A nanobody against an autophagy-related protein

We begin with a nanobody of 113 residues, modelled with its CDR2 lying against a helix of a eukaryotic autophagy-related protein and its CDR3 reaching a neighbouring patch of loops and strands. All the structures and binding effects here are predictions from evaluating computer-built interfaces, and none is measured.

The target sequence is: MAKSSFKMEHTLERRQAEASHIREKYPDRIPVIVERAEKSGVPEIDKKKYLVPADLTVGQFVYVVRKRIKLGPEKAIFIFVKNILPPTASMMSVIYEEYKDEDGFLYMTYSGENTFGF

The starting nanobody, numbered sequentially along its chain, is: EVQLVESGGGVVQPGGSLRLSCVASRIIGDDNAFAWYRQTPGNQRDWLATIVGEVFPSYADSVKGRFTVSRDNAKNTVYLQMNSLRPEDTALYYCRDSNNGYWGQGTLVTVSS

This is the structural model for those sequences.
Amino acid sequence: MAKSSFKMEHTLERRQAEASHIREKYPDRIPVIVERAEKSGVPEIDKKKYLVPADLTVGQFVYVVRKRIKLGPEKAIFIFVKNILPPTASMMSVIYEEYKDEDGFLYMTYSGENTFGF
Amino acid sequence: EVQLVESGGGVVQPGGSLRLSCVASRIIGDDNAFAWYRQTPGNQRDWLATIVGEVFPSYADSVKGRFTVSRDNAKNTVYLQMNSLRPEDTALYYCRDSNNGYWGQGTLVTVSS
């Protein structure tokens, strides 16, 4: 699997400091890194780093990502956390606590296909 | 920055309906999320519903099927339609700008015979 480009561009120390600062300043927000899966067939997102309201569901955040990549309404998009497709009804706050990285960010990958990495 | 004013609370009998309104002080775009919460004395605020844009609501299990969140961006207003009200729905109801963390002052709903 390819490593996150955000992780490759920033040291762990810098990422930890930033995530810690965000959580202290905005306790109701979730720091999320959104990146496109390799060979996904969907447009690249213009911004990777999001402060996501904790009272959104996964499905609502997928809707936000669709708008950011300007994906047509007939096109499918899938968002994965650690290669797992989380339930759309799950709260982002729950997904964050379960899957957050050691640096304090939640890493999510999107694709036009529901079979990640194949 | 953004002020939120709730209204529409009142006293209603069990089984009745109320519609709450939340008016925001400035123009709100489709990228904003708004939520409704409620609070009884001595307890934390409970999440009820969130809406993103005009088209994507979500609900807590306790109110799903009875409450409907909606919004009218032209009026800078978020609504909570509450049907089949029960005495346990008695609470102070708050509107929240989820993106920015602002709260309204709340509107009281009392469900009693």

In CDR2, Val52, Val55 and Phe56 rest against the target's Tyr63, while Thr50 and Ser58 hydrogen-bond to its Gln60. The target's Asp55 takes hydrogen bonds from the binder's Tyr37, Thr50 and Ser98, and Trp47 leans on target Met91. In CDR3, Arg96 forms salt bridges with target Asp28 and Asp55, and the backbone of Asn99 bonds to target Arg29. This design is our initial baseline, meaning the best so far, on which each mutant is built.

The first mutant, Asp30Lys, outperforms the baseline in silico and takes its place. The old CDR1 aspartate only grazes target Lys67, and the lysine has no lasting contact at all. Elsewhere, Thr50 settles against target Asp55 and Arg96 loses its packing on Asp28. These contacts do not clearly explain the gain.

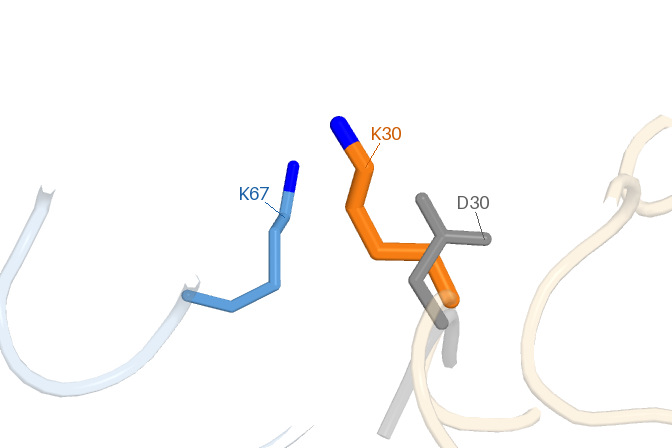
Asp30Lys near target Lys67, with the old side chain in gray, the new one in orange and target residues in blue. Only one of the repeated predictions is pictured each time, with dashes for its possible hydrogen bonds; some don't hold up in repeat predictions, and the text doesn't count them.

For Val52Ile + Phe56Pro + Ser58Gly + Asn99Thr, the predicted effect is positive, and we keep the whole set. Ile52 covers target Gln60 and Tyr63 as valine did, with slightly more hydrocarbon. Pro56 gives up the phenylalanine's contacts along the helix, and Gly58 gives up the serine's hydrogen bond to Gln60, but the binder's Val55 now packs against Gln60. Thr99 preserves the backbone bond to target Arg29. Proline and glycine may help shape CDR2, though we cannot credit any single change.

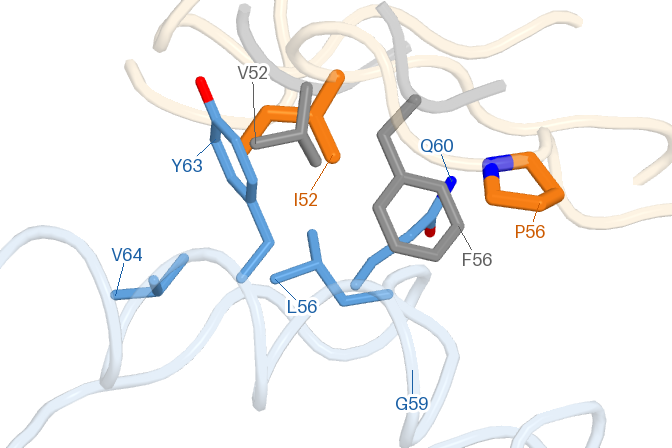
Val52Ile and Phe56Pro beside target Leu56, Gly59, Gln60, Tyr63 and Val64.

Ala33Met + Thr50Trp + Pro56Asn + Arg96Tyr underperforms badly in silico, and the model cannot place it reliably. In the baseline, Ala33 and Pro56 only brush the target, but Thr50 bonds to its Asp55 and Gln60, and Arg96 pairs with its Asp28. Tryptophan may crowd the threonine's site, and tyrosine cannot supply the arginine's charge.

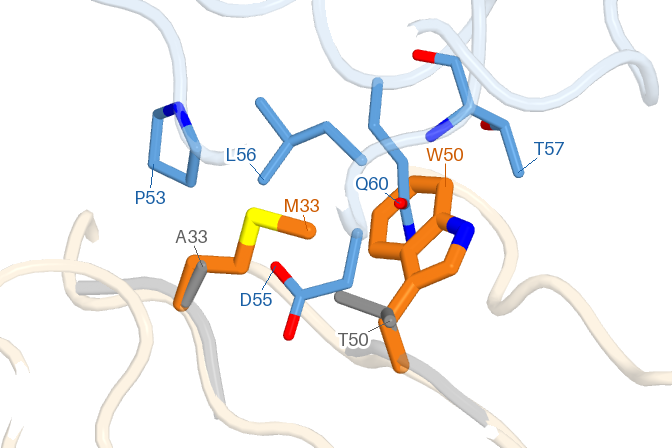
Thr50Trp and Ala33Met laid onto the baseline pose, near target Pro53, Asp55, Leu56, Thr57 and Gln60.

With Pro57Ala + Arg96Tyr, the predicted effect is strongly negative, with no trustworthy binding pose. Losing the salt bridge to target Asp28 is a plausible cause, shared with the previous mutant. Still, Pro57, which just skims target Gln60, could matter for the shape of CDR2.

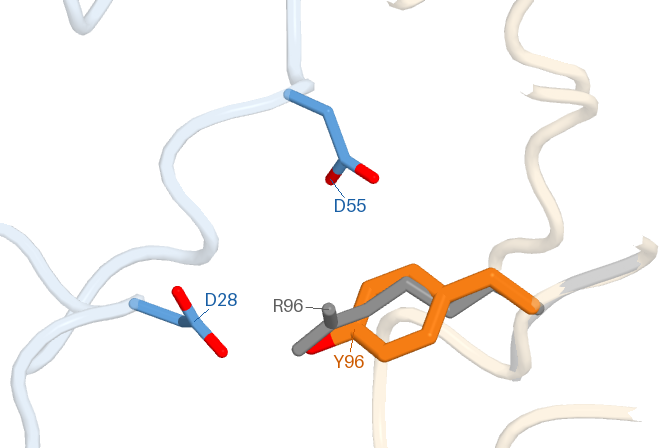
Arg96Tyr laid onto the baseline pose, with target Asp28 and Asp55.

Next comes Ile52Val + Gly58Thr, which falls far below the baseline in silico and yields no dependable pose. Valine at 52 reached target Gln60 and Tyr63 in the starting design, so suspicion leans toward position 58. There, glycine sits lightly by target Thr57 and Gln60, and a branched side chain may not fit the remodelled loop.

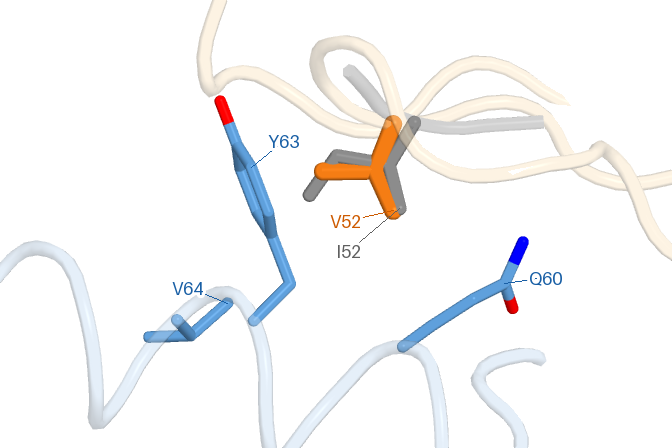
Ile52Val beside target Gln60, Tyr63 and Val64.

The predicted effect of Lys30Tyr + Ile52Ser is negative. Lys30 has only a glancing contact with target Tyr63 in the baseline, and tyrosine makes no steady one. The clearer loss is at 52, where serine abandons the packing on target Gln60 and Tyr63 and merely grazes Leu56. A small polar group is probably a poor cover for that surface.

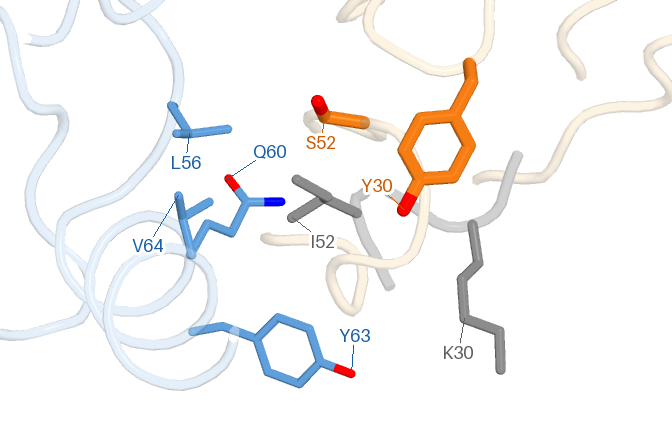
Ile52Ser and Lys30Tyr, with target Leu56, Gln60, Tyr63 and Val64.

Thr99Asp, on its own, underperforms by a wide margin in silico, leaving the pose uncertain. You might expect an acid to suit target Arg29, but the baseline's bond to that residue comes from the backbone. Neutral asparagine and threonine both support it. Perhaps the charge is unwelcome near target Asp28 and Asp55, although the contacts cannot settle this.

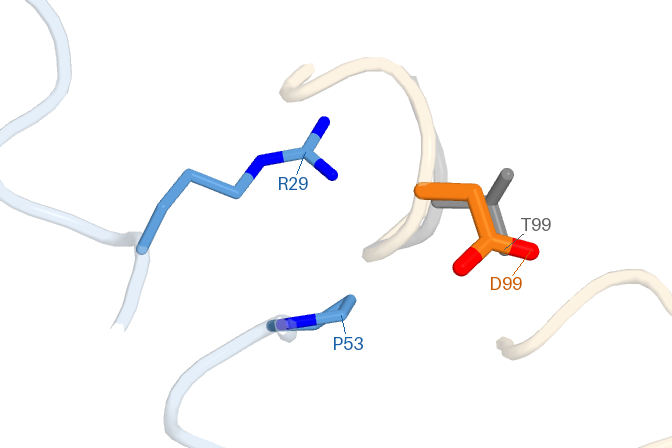
Thr99Asp laid onto the baseline pose, near target Arg29 and Pro53.

Ala33Val + Gly53Phe + Thr99Trp + Asn100Gln has a large negative predicted effect, and no convincing complex emerges. Besides altering the residue that bonds to target Arg29, it enlarges Ala33, Gly53 and Asn100, which lie just within reach of target Leu56, Tyr63 and Arg29 respectively. Crowding is a reasonable guess, but we cannot say where.

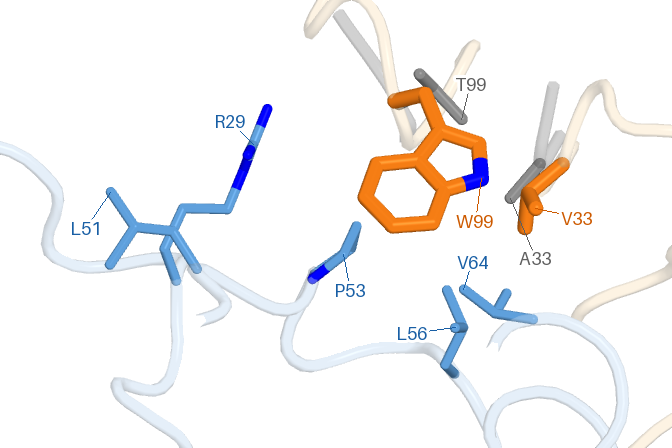
Thr99Trp and Ala33Val, with target Arg29, Leu51, Pro53, Leu56 and Val64.

Now take Thr50Val + Pro56Leu, which underperforms severely in silico and cannot be positioned with confidence. Valine has nearly threonine's shape but lacks the hydroxyl that can bond to the backbone of target Asp55. Leucine, meanwhile, releases proline's constraint on CDR2 near target Gln60. Either could be responsible.

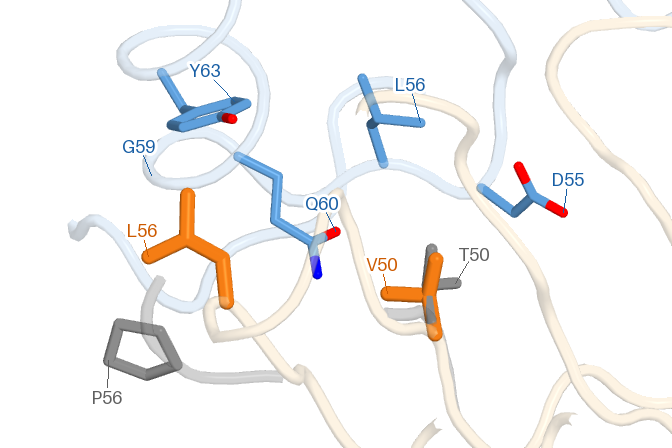
Thr50Val and Pro56Leu laid onto the baseline pose, near target Asp55, Leu56, Gly59, Gln60 and Tyr63.

For Val55Tyr, the predicted effect is negative. Valine sits on target Gln60 and Tyr63, whereas tyrosine keeps Tyr63, lets go of Gln60 and reaches along the helix to Val64 and Lys67. Apparently that longer reach is worth less than the compact fit beside Gln60.

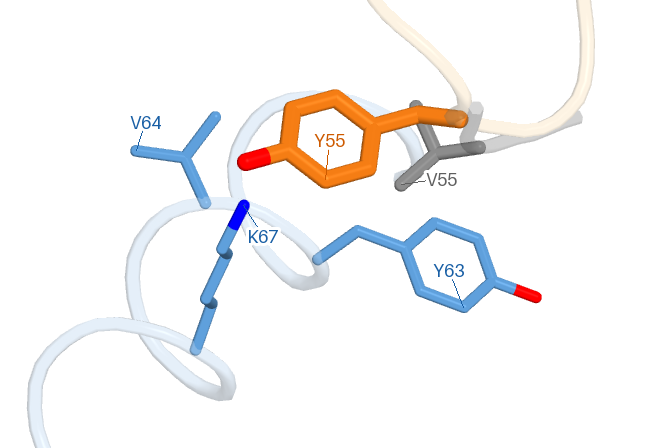
Val55Tyr with the old binder laid onto the new pose, beside target Tyr63, Val64 and Lys67.

Asp31Trp + Pro56Gly + Gly58Val + Ser98Thr does far worse than the baseline in silico, with no reliable pose. It removes Asp31, which in the baseline hydrogen-bonds to target Tyr63, and adds a methyl to Ser98, which bonds to target Asp55. It also loosens position 56 and puts a branched residue at 58, both near target Gln60. The blame cannot be divided.

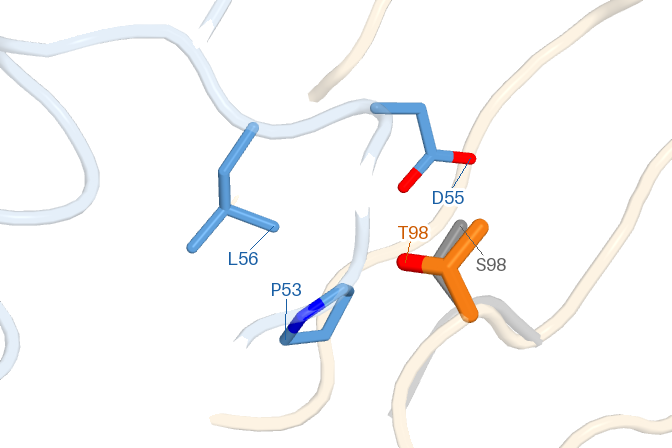
Ser98Thr laid onto the baseline pose, near target Pro53, Asp55 and Leu56.

The predicted effect of Val55Asp is sharply negative, and the model finds no convincing placement. A carboxylate now replaces the hydrocarbon that lay against target Gln60 and Tyr63, and shielding that charge from water is likely to be costly. Together with the tyrosine result, this suggests a site for something compact and nonpolar.

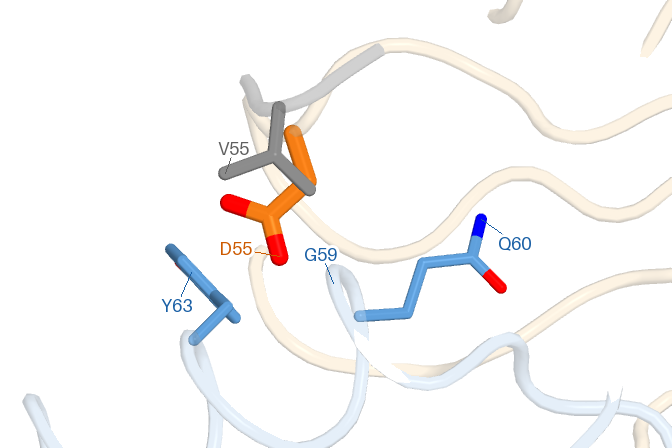
Val55Asp laid onto the baseline pose, beside target Gly59, Gln60 and Tyr63.

Asp31Val + Thr50Asn underperforms heavily in silico. Valine loses the hydrogen bond to target Tyr63 and finds no steady partner. Asn50 still bonds to target Gln60 and to the backbone of target Asp55, but it lacks threonine's packing on both, and its own backbone no longer bonds to Gln60. Keeping some polar contacts is not enough here, though either change could drive the loss.

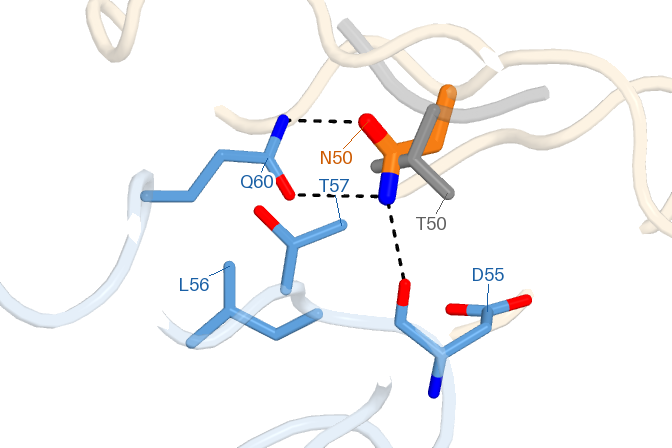
Thr50Asn among target Asp55, Leu56, Thr57 and Gln60.

Asn32Ile + Phe34Met outperforms the baseline in silico and is carried forward. Neither CDR1 position holds a steady contact with the target, before or after. However, neighbouring Asp31 now packs against target Tyr63 and Lys67, so the pair may act by repositioning the loop. The predicted gain comes even though Arg96 ends up near the like charge of target Arg29.

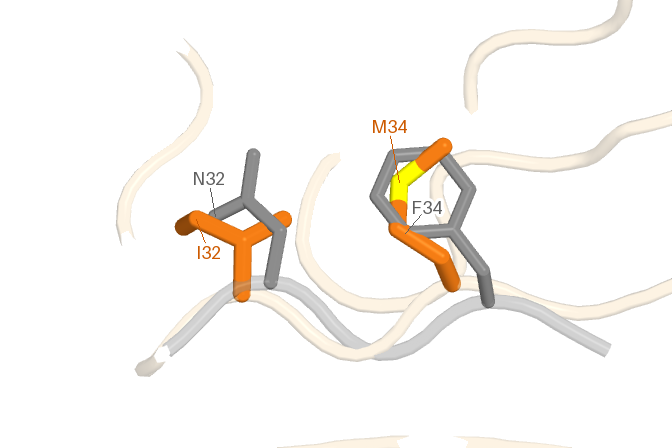
Asn32Ile and Phe34Met, with no target residue close enough to be drawn.

With Glu54Ile, the predicted effect is essentially neutral, and the baseline stays. Both side chains only skim target Tyr63, which probably explains why trading a charge for a hydrocarbon matters so little at this spot in CDR2.

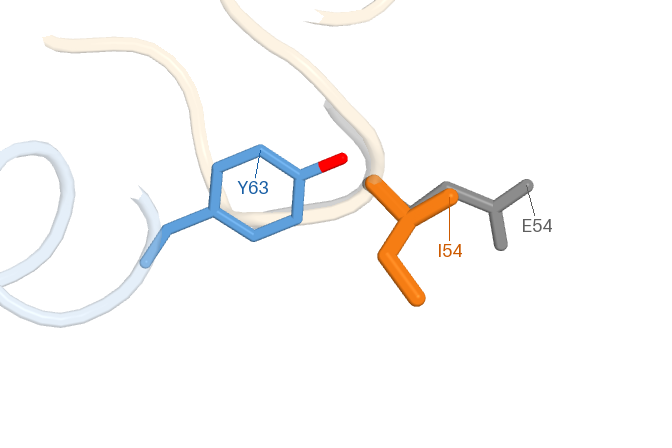
Glu54Ile near target Tyr63.

Pro57Ala + Thr99Arg has a strongly negative predicted effect and gives no credible pose. Arginine would put a long, positive side chain where threonine's backbone bonds to target Arg29. But Pro57Ala, beside target Gln60, also appeared in an earlier mutant that lost its pose, so both changes remain suspects.

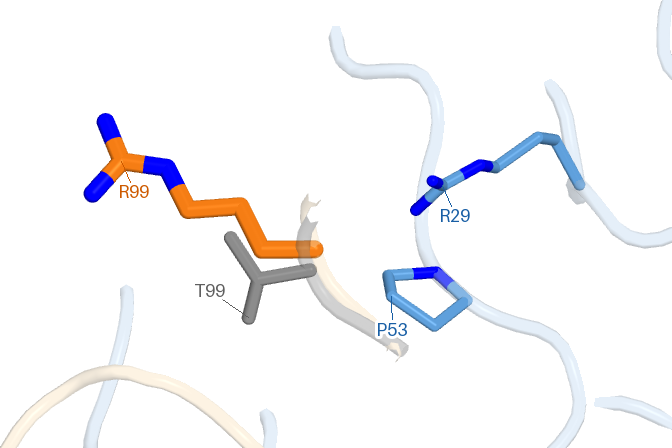
Thr99Arg laid onto the baseline pose, near target Arg29 and Pro53.

The best design overall therefore carries Asp30Lys + Asn32Ile + Phe34Met + Val52Ile + Phe56Pro + Ser58Gly + Asn99Thr. It far outperforms the starting nanobody in silico, with a moderately confident predicted interface.

Its sequence is: EVQLVESGGGVVQPGGSLRLSCVASRIIGKDIAMAWYRQTPGNQRDWLATIIGEVPPGYADSVKGRFTVSRDNAKNTVYLQMNSLRPEDTALYYCRDSTNGYWGQGTLVTVSS

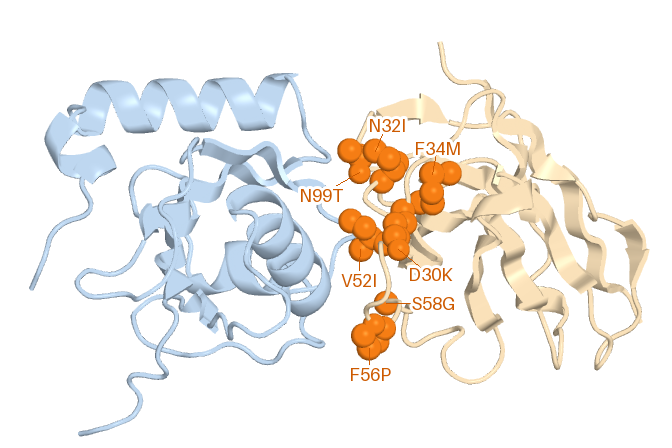
The final complex, with the target in pale blue, the binder in pale orange and side chains that differ from the start as orange spheres.

So what does this target want? On its helix, the predictions favor covering Gln60 and Tyr63 with aliphatic side chains, the binder's Ile52 and Val55, while Asp31 bonds to Tyr63 and rests against Lys67. Around target Asp55 they favor hydroxyl groups, from Tyr37, Thr50 and Ser98, with Trp47 packing there and on Met91. Target Asp28 is met by the positive Arg96, and target Arg29 by the backbone at 98 and 99, with a small neutral side chain at 99. Residues that may shape the loops, including Ile32, Met34, Pro56, Pro57 and Gly58, also seem worth keeping.

The clearest things to avoid, by these predictions, are aspartate at binder positions 55 or 99 and tyrosine at 55. Less certainly, because the changes came in groups, the predictions disfavor replacing Thr50 or Arg96, putting serine at 52, or placing a branched residue at 58.